Student: How does a binder grip a helical surface where leucines and aromatic rings lie among charged side chains? That is the problem posed by this site on the flagellar export protein FliJ, from unclassified Alphaproteobacteria.

The target is: MSMSQSRLRQHRWELDERRRFLAGLEALAARLRRDAQRLHWEIEEETGAGRSEQKTGVVYPIFVEPLLERRKKLERSIADIEAQIIEARETVATAEQELTLHEAAWANRGKGNAAAARRLRR

The starting 68-residue minibinder is: MSEEERREEERKEWMIKIAKAILLNYGFDEGEAEKLAREAIEKFPEKLEKMSAAEAVEEFYKYFSKFL

Modelled complex:
Amino acid sequence: MSMSQSRLRQHRWELDERRRFLAGLEALAARLRRDAQRLHWEIEEETGAGRSEQKTGVVYPIFVEPLLERRKKLERSIADIEAQIIEARETVATAEQELTLHEAAWANRGKGNAAAARRLRR
Amino acid sequence: MSEEERREEERKEWMIKIAKAILLNYGFDEGEAEKLAREAIEKFPEKLEKMSAAEAVEEFYKYFSKFL
Repeated sequence: MSMSQSRLRQHRWELDERRRFLAGLEALAARLRRDAQRLHWEIEEETGAGRSEQKTGVVYPIFVEPLLERRKKLERSIADIEAQIIEARETVATAEQELTLHEAAWANRGKGNAAAARRLRR
Repeated sequence: MSEEERREEERKEWMIKIAKAILLNYGFDEGEAEKLAREAIEKFPEKLEKMSAAEAVEEFYKYFSKFL
């Protein structure tokens, strides 16, 4: 019984750690999306300067190329983190269901003991 | 290592995982990212434990910007 109680507390602690990791991934994704939005406007600003009025048009694509490469890397990073978020959410949901079952089992054990005690009364 | 110290290290695992994810995004390999993530956690142990997840992410970016 004390062993089951200690096990339940450990399960709650592990769930809390998984929730913190998920929250961290979500915060990281949010930051990466803000970076992507800033990068979008940087690219728009550079490509807007590349209209027919550009006097050094040959040089313009060279200035934009690193930004386009950064965008591709950033988009891949966002996709990877979002995949990890999906997995982390499933892990948290599974751990929550398991904790609920353990909590219910612990509560029912108490009810079973109370029923047994009542049966012994006259 | 005491049982309390072991539990303290386990409580920091989510922070290590997040710092590692940031470093992998910067292009570090798995081993380098693991090493640097653990070093970062040791540098700011009390401060990071009091932070929200969002605050921890921003502090890790600030710390790692020195390696860019």

Tutor: It has to cover the greasy patches while accommodating the charges. All structures and binding outcomes here are computed, not measured. Each step alters the best binder so far, called the reference.

Student: How does the variant with Trp14Gln and Ile18Gln, in helix 1, bind?

Tutor: It is predicted to bind far more weakly than the reference. Trp14 lay against target Arg20 and Phe21, and Ile18 against target Phe21, Gly24 and Leu25. With glutamines, no reliable pose emerges, probably because this patch needs nonpolar cover.

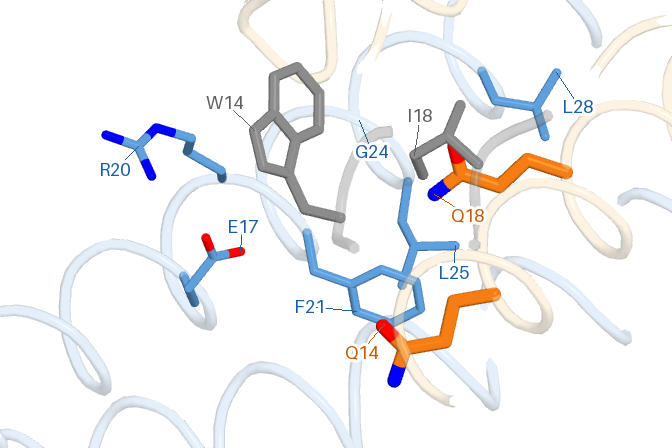
Trp14Gln and Ile18Gln near target Arg20, Phe21 and Leu25, with old side chains gray, new ones orange and target residues blue. In every panel, a dashed line is a polar contact in that particular model; the description keeps to bonds found in a majority of the models.

Student: Do Ile22Lys and Glu58Asp improve binding?

Tutor: No, predicted binding is much worse. Ile22 met target Leu28, and Glu58, in helix 3, formed salt bridges with target Arg31 and Arg34. The new pose is uncertain; a charge beside leucine or a shorter acid could be responsible.

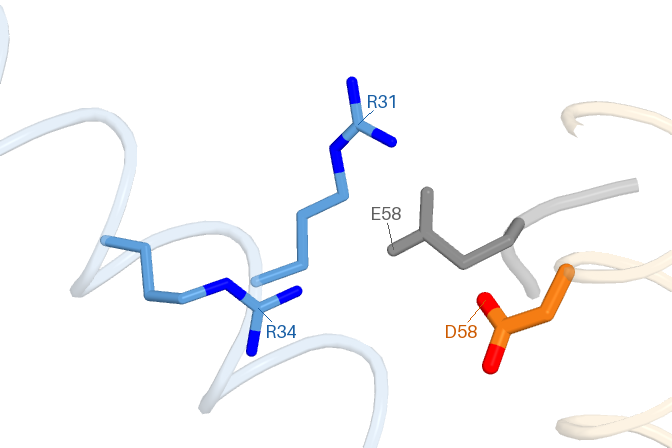
Glu58Asp, overlaid on the earlier pose, near target Arg31 and Arg34.

Student: What is the impact of Glu10Phe with Ile18Val?

Tutor: Predicted binding strength decreases. Position 10 trades target Trp13 for Glu17, while the smaller Val18 only grazes target Gly24 and Leu28, perhaps leaving Phe21 poorly covered. Binder Asn25 also loses its hydrogen bond to target Ser77.

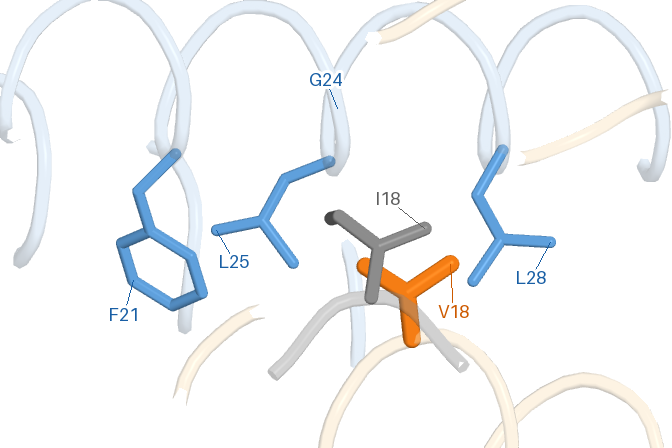
Ile18Val beside target Phe21, Gly24, Leu25 and Leu28.

Student: True or false: the Glu10Lys variant and the reference bind about equally.

Tutor: True, in the prediction. Lysine keeps the contact with target Trp13 and adds a salt bridge to target Glu14, apparently without benefit. The starting design remains the reference.

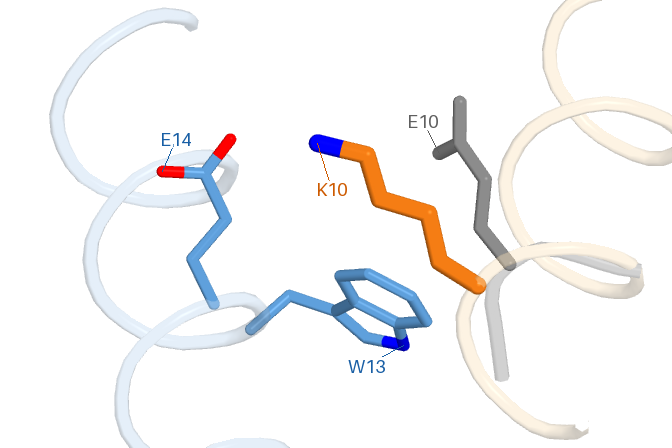
Glu10Lys beside target Trp13 and Glu14.

Student: Would Ala21Leu, in helix 1, be an upgrade?

Tutor: Yes, a predicted upgrade. Alanine hardly reaches target Leu28 and Ile81, whereas leucine nestles against both, probably filling a hydrophobic gap. Leu21 carries forward.

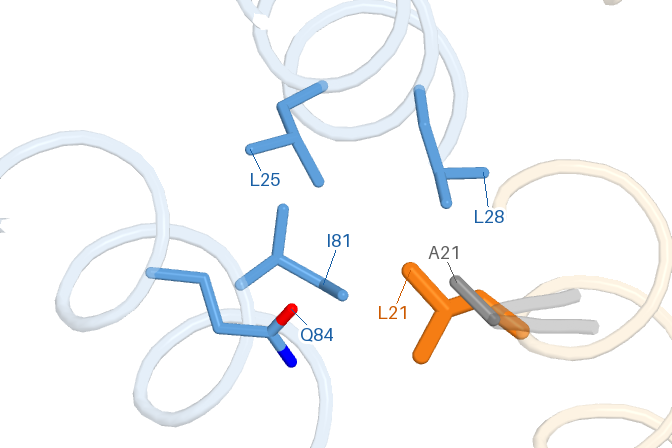
Ala21Leu among target Leu25, Leu28, Ile81 and Gln84.

Student: How does the variant with Arg7Gln and Asn25Ala compare?

Tutor: It is predicted to bind more tightly. Gln7 retains arginine's contact with target Trp13 and adds a hydrogen bond to target Gln10. Ala25 gives up the bond to target Ser77 and meets Leu32, a suitable neighbor for a methyl group. Binder Glu10 also gains a salt bridge to target Arg18. Both substitutions stay, though their contributions cannot be separated.

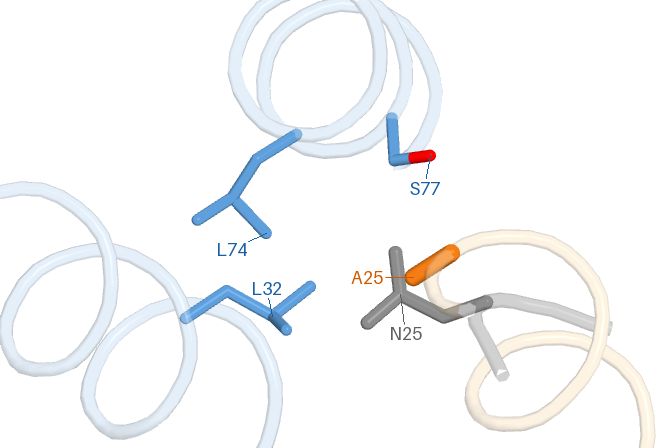
Asn25Ala near target Leu32, Leu74 and Ser77.

Student: Do Leu21Phe and Glu58Tyr help?

Tutor: No, they make modelled binding far worse. In this reference, Leu21 touches target Leu28 and Gln84; phenylalanine leaves Leu28 and meets Leu25, Ile81 and Gln84. Tyr58 rests against target Arg31 but cannot keep the salt bridge. Either ring may fit poorly.

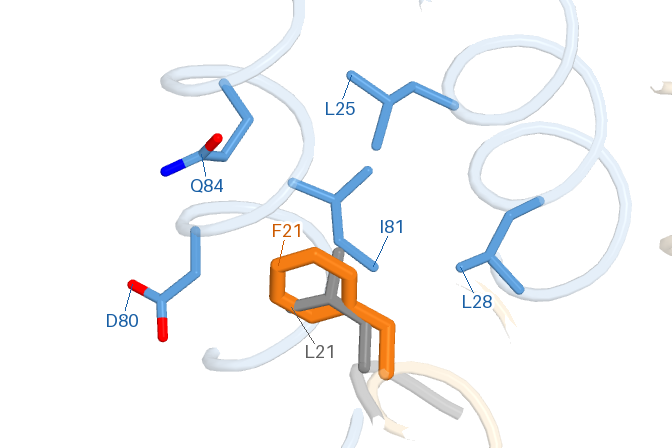
Leu21Phe among target Leu25, Leu28, Ile81 and Gln84.

Student: What effect do Glu10Met and Val57Gly have?

Tutor: Computed binding strength falls sharply. Met10 keeps target Trp13 but loses the bridge to Arg18. Val57 covered target Gly24 and Leu28, whereas glycine makes no lasting contact and may loosen helix 3. Binder Gln7 and Trp14 lose hydrogen bonds too.

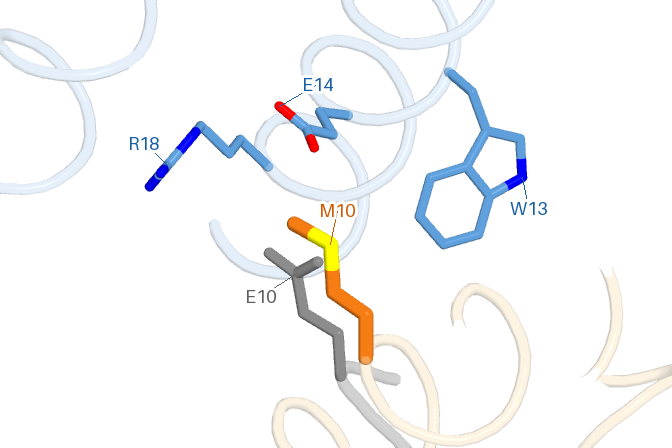
Glu10Met near target Trp13, Glu14 and Arg18.

Student: True or false: Leu21Tyr with Ala53Leu leaves binding about the same.

Tutor: False; predicted binding is far worse. Tyr21 keeps target Leu28 and Gln84, adding Ile81 and a hydrogen bond to Gln84. Position 53 moves from target Ala23 to Phe21, while binder Arg11 loses its salt bridge to target Glu17. The extra bulk may shift the binder, outweighing the new contacts.

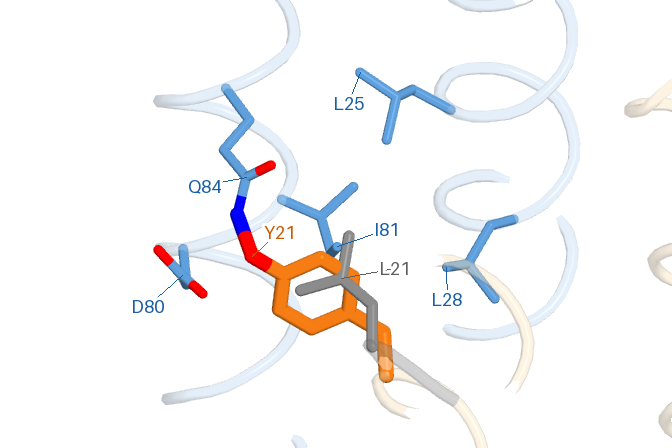
Leu21Tyr among target Leu28, Asp80, Ile81 and Gln84.

Student: Would Arg11His with Ile22Thr be an upgrade?

Tutor: No, a predicted downgrade. Histidine avoids arginine's closeness to the like-charged target Arg20, but replaces the Glu17 salt bridge with a hydrogen bond. Thr22 still meets target Leu28, offering less nonpolar surface, and binder Tyr61 loses that leucine. Either substitution could be costly.

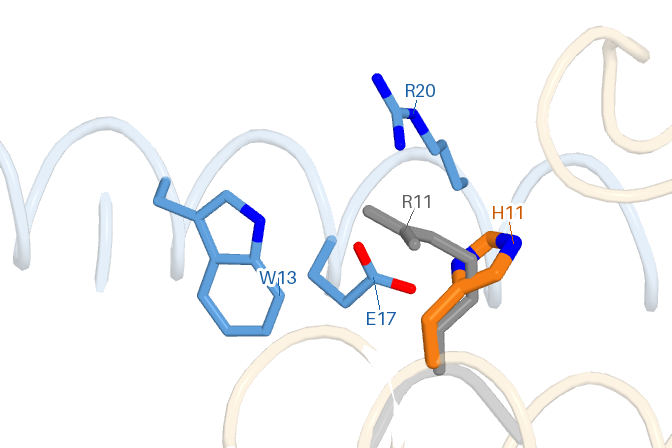
Arg11His near target Trp13, Glu17 and Arg20.

Student: How does the variant with Glu10Asn and Leu48Gln bind?

Tutor: More weakly than the reference, by prediction. Asn10 keeps target Trp13 without bridging to Arg18, and position 48, in helix 2, loses its faint touch on target Arg20. Binder Gln7 and Arg11 also lose their polar bonds, so the cost may be indirect.

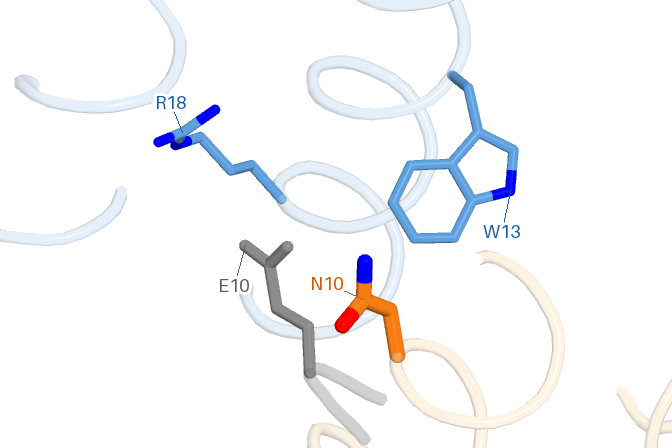
Glu10Asn near target Trp13 and Arg18.

Student: Does Ala56Val improve binding?

Tutor: No, it is predicted to be roughly neutral, and Ala56 stays. Neither side chain contacts the target steadily. Binder Glu10 loses its bridge to target Arg18, suggesting that this bridge matters little.

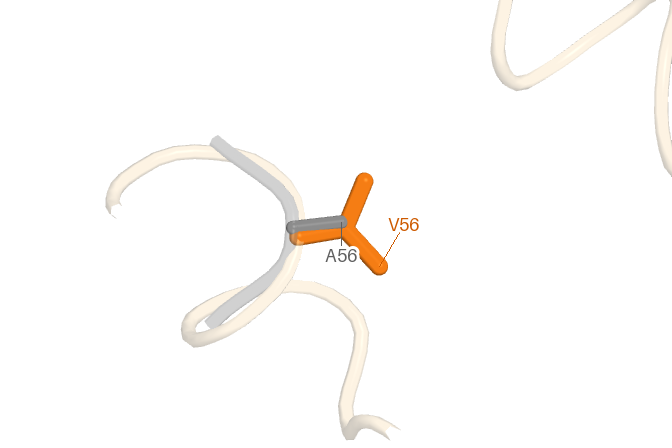
Ala56Val, with no target residue close enough to draw.

Student: What is the impact of Gln7Glu with Trp14Tyr?

Tutor: Expected binding strength decreases. Glu7 exchanges the hydrogen bond to target Gln10 for a salt bridge to Arg9. Tyr14 keeps target Phe21, but hydrogen-bonds to Arg18 instead of Glu17 and leaves Arg20. The smaller ring may cover less, though Glu7 could share the blame.

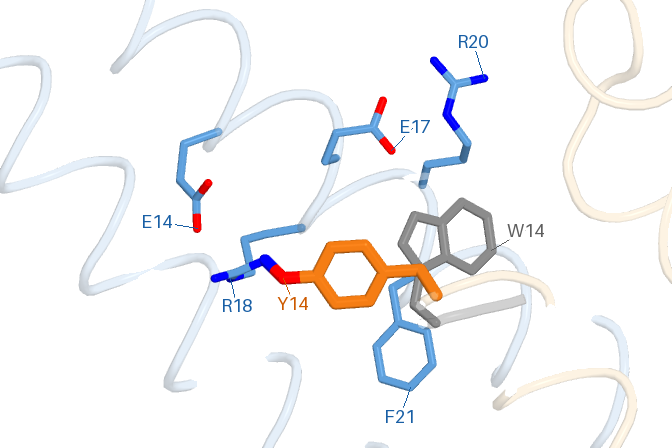
Trp14Tyr near target Glu17, Arg18, Arg20 and Phe21.

Student: True or false: with Gln7Val and Tyr61Glu, binding is about equal to the reference.

Tutor: False; the variant is modelled to bind far worse. Val7 keeps target Trp13 but cannot hydrogen-bond to Gln10. Tyr61 spanned target Leu28 and Arg31; glutamate forms a salt bridge with the arginine but abandons the leucine, plausibly a poor trade.

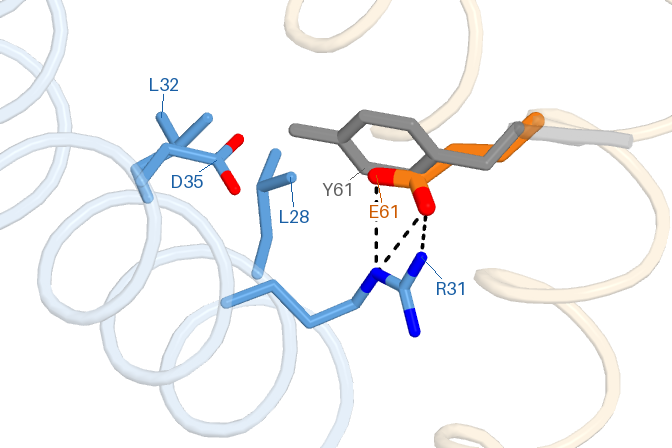
Tyr61Glu near target Leu28, Arg31, Leu32 and Asp35.

Student: Would Ala53Gly with Ala54Glu be an upgrade?

Tutor: Yes, a predicted upgrade, and both carry forward. Ala53 rested on target Ala23, while glycine only skims Arg20, Ala23 and Gly24. Glu54 makes fuller contact with target Ala27 than alanine did. Helix 3 may settle closer, though the contacts leave the cause unclear. Binder Glu10 and Glu58 both lose their salt bridges.

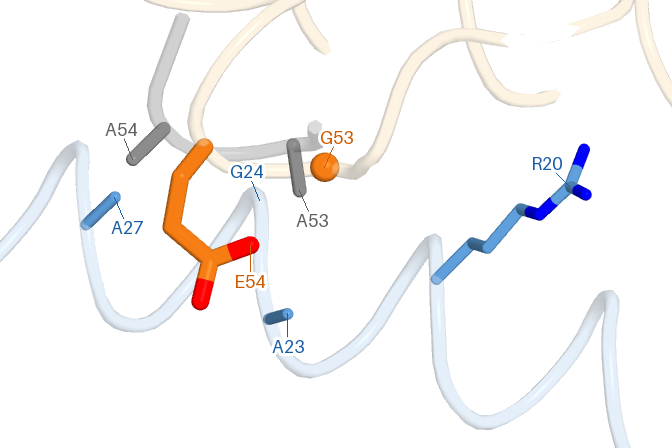
Ala53Gly and Ala54Glu facing target Arg20, Ala23, Gly24 and Ala27.

Student: How does the Gln7Asn variant bind?

Tutor: About as the reference does, in the prediction. The shorter amide preserves the hydrogen bond to target Gln10 and the contact with Trp13. Gln7 stays.

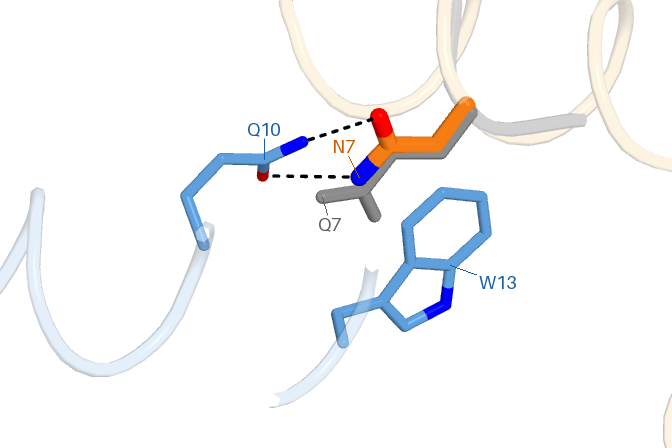
Gln7Asn beside target Gln10 and Trp13.

Student: Which design is best overall?

Tutor: The one combining Arg7Gln, Ala21Leu, Asn25Ala, Ala53Gly and Ala54Glu, with a confidently modelled interface and far better predicted binding than the start.

Its sequence is: MSEEERQEEERKEWMIKIAKLILLAYGFDEGEAEKLAREAIEKFPEKLEKMSGEEAVEEFYKYFSKFL

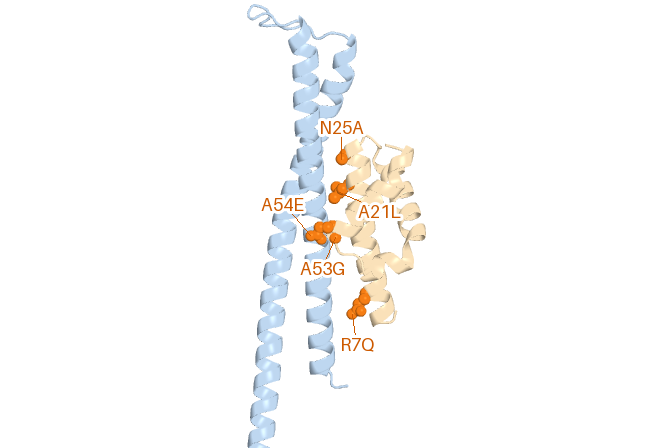
The final complex, with the target pale blue, the binder pale orange and side chains that differ from the start as orange spheres.

Student: So what does this target want from a binder?

Tutor: The predictions favor a well-fitted nonpolar center: binder Trp14 and Ile18 over target Phe21, binder Ile22, Val57 and Tyr61 around target Leu28, and leucine at 21 reaching target Ile81. At the edges, they favor an amide at 7 for target Gln10, arginine at 11 for target Glu17, alanine at 25 beside target Leu32, and glycine with glutamate at 53 and 54.

They disfavor making the center smaller or more polar, and variants with rings at 21 or leucine at 53 fare badly, although all that evidence comes from paired substitutions. An added salt bridge is no guarantee of a predicted gain, so avoid giving up hydrophobic contact to obtain one.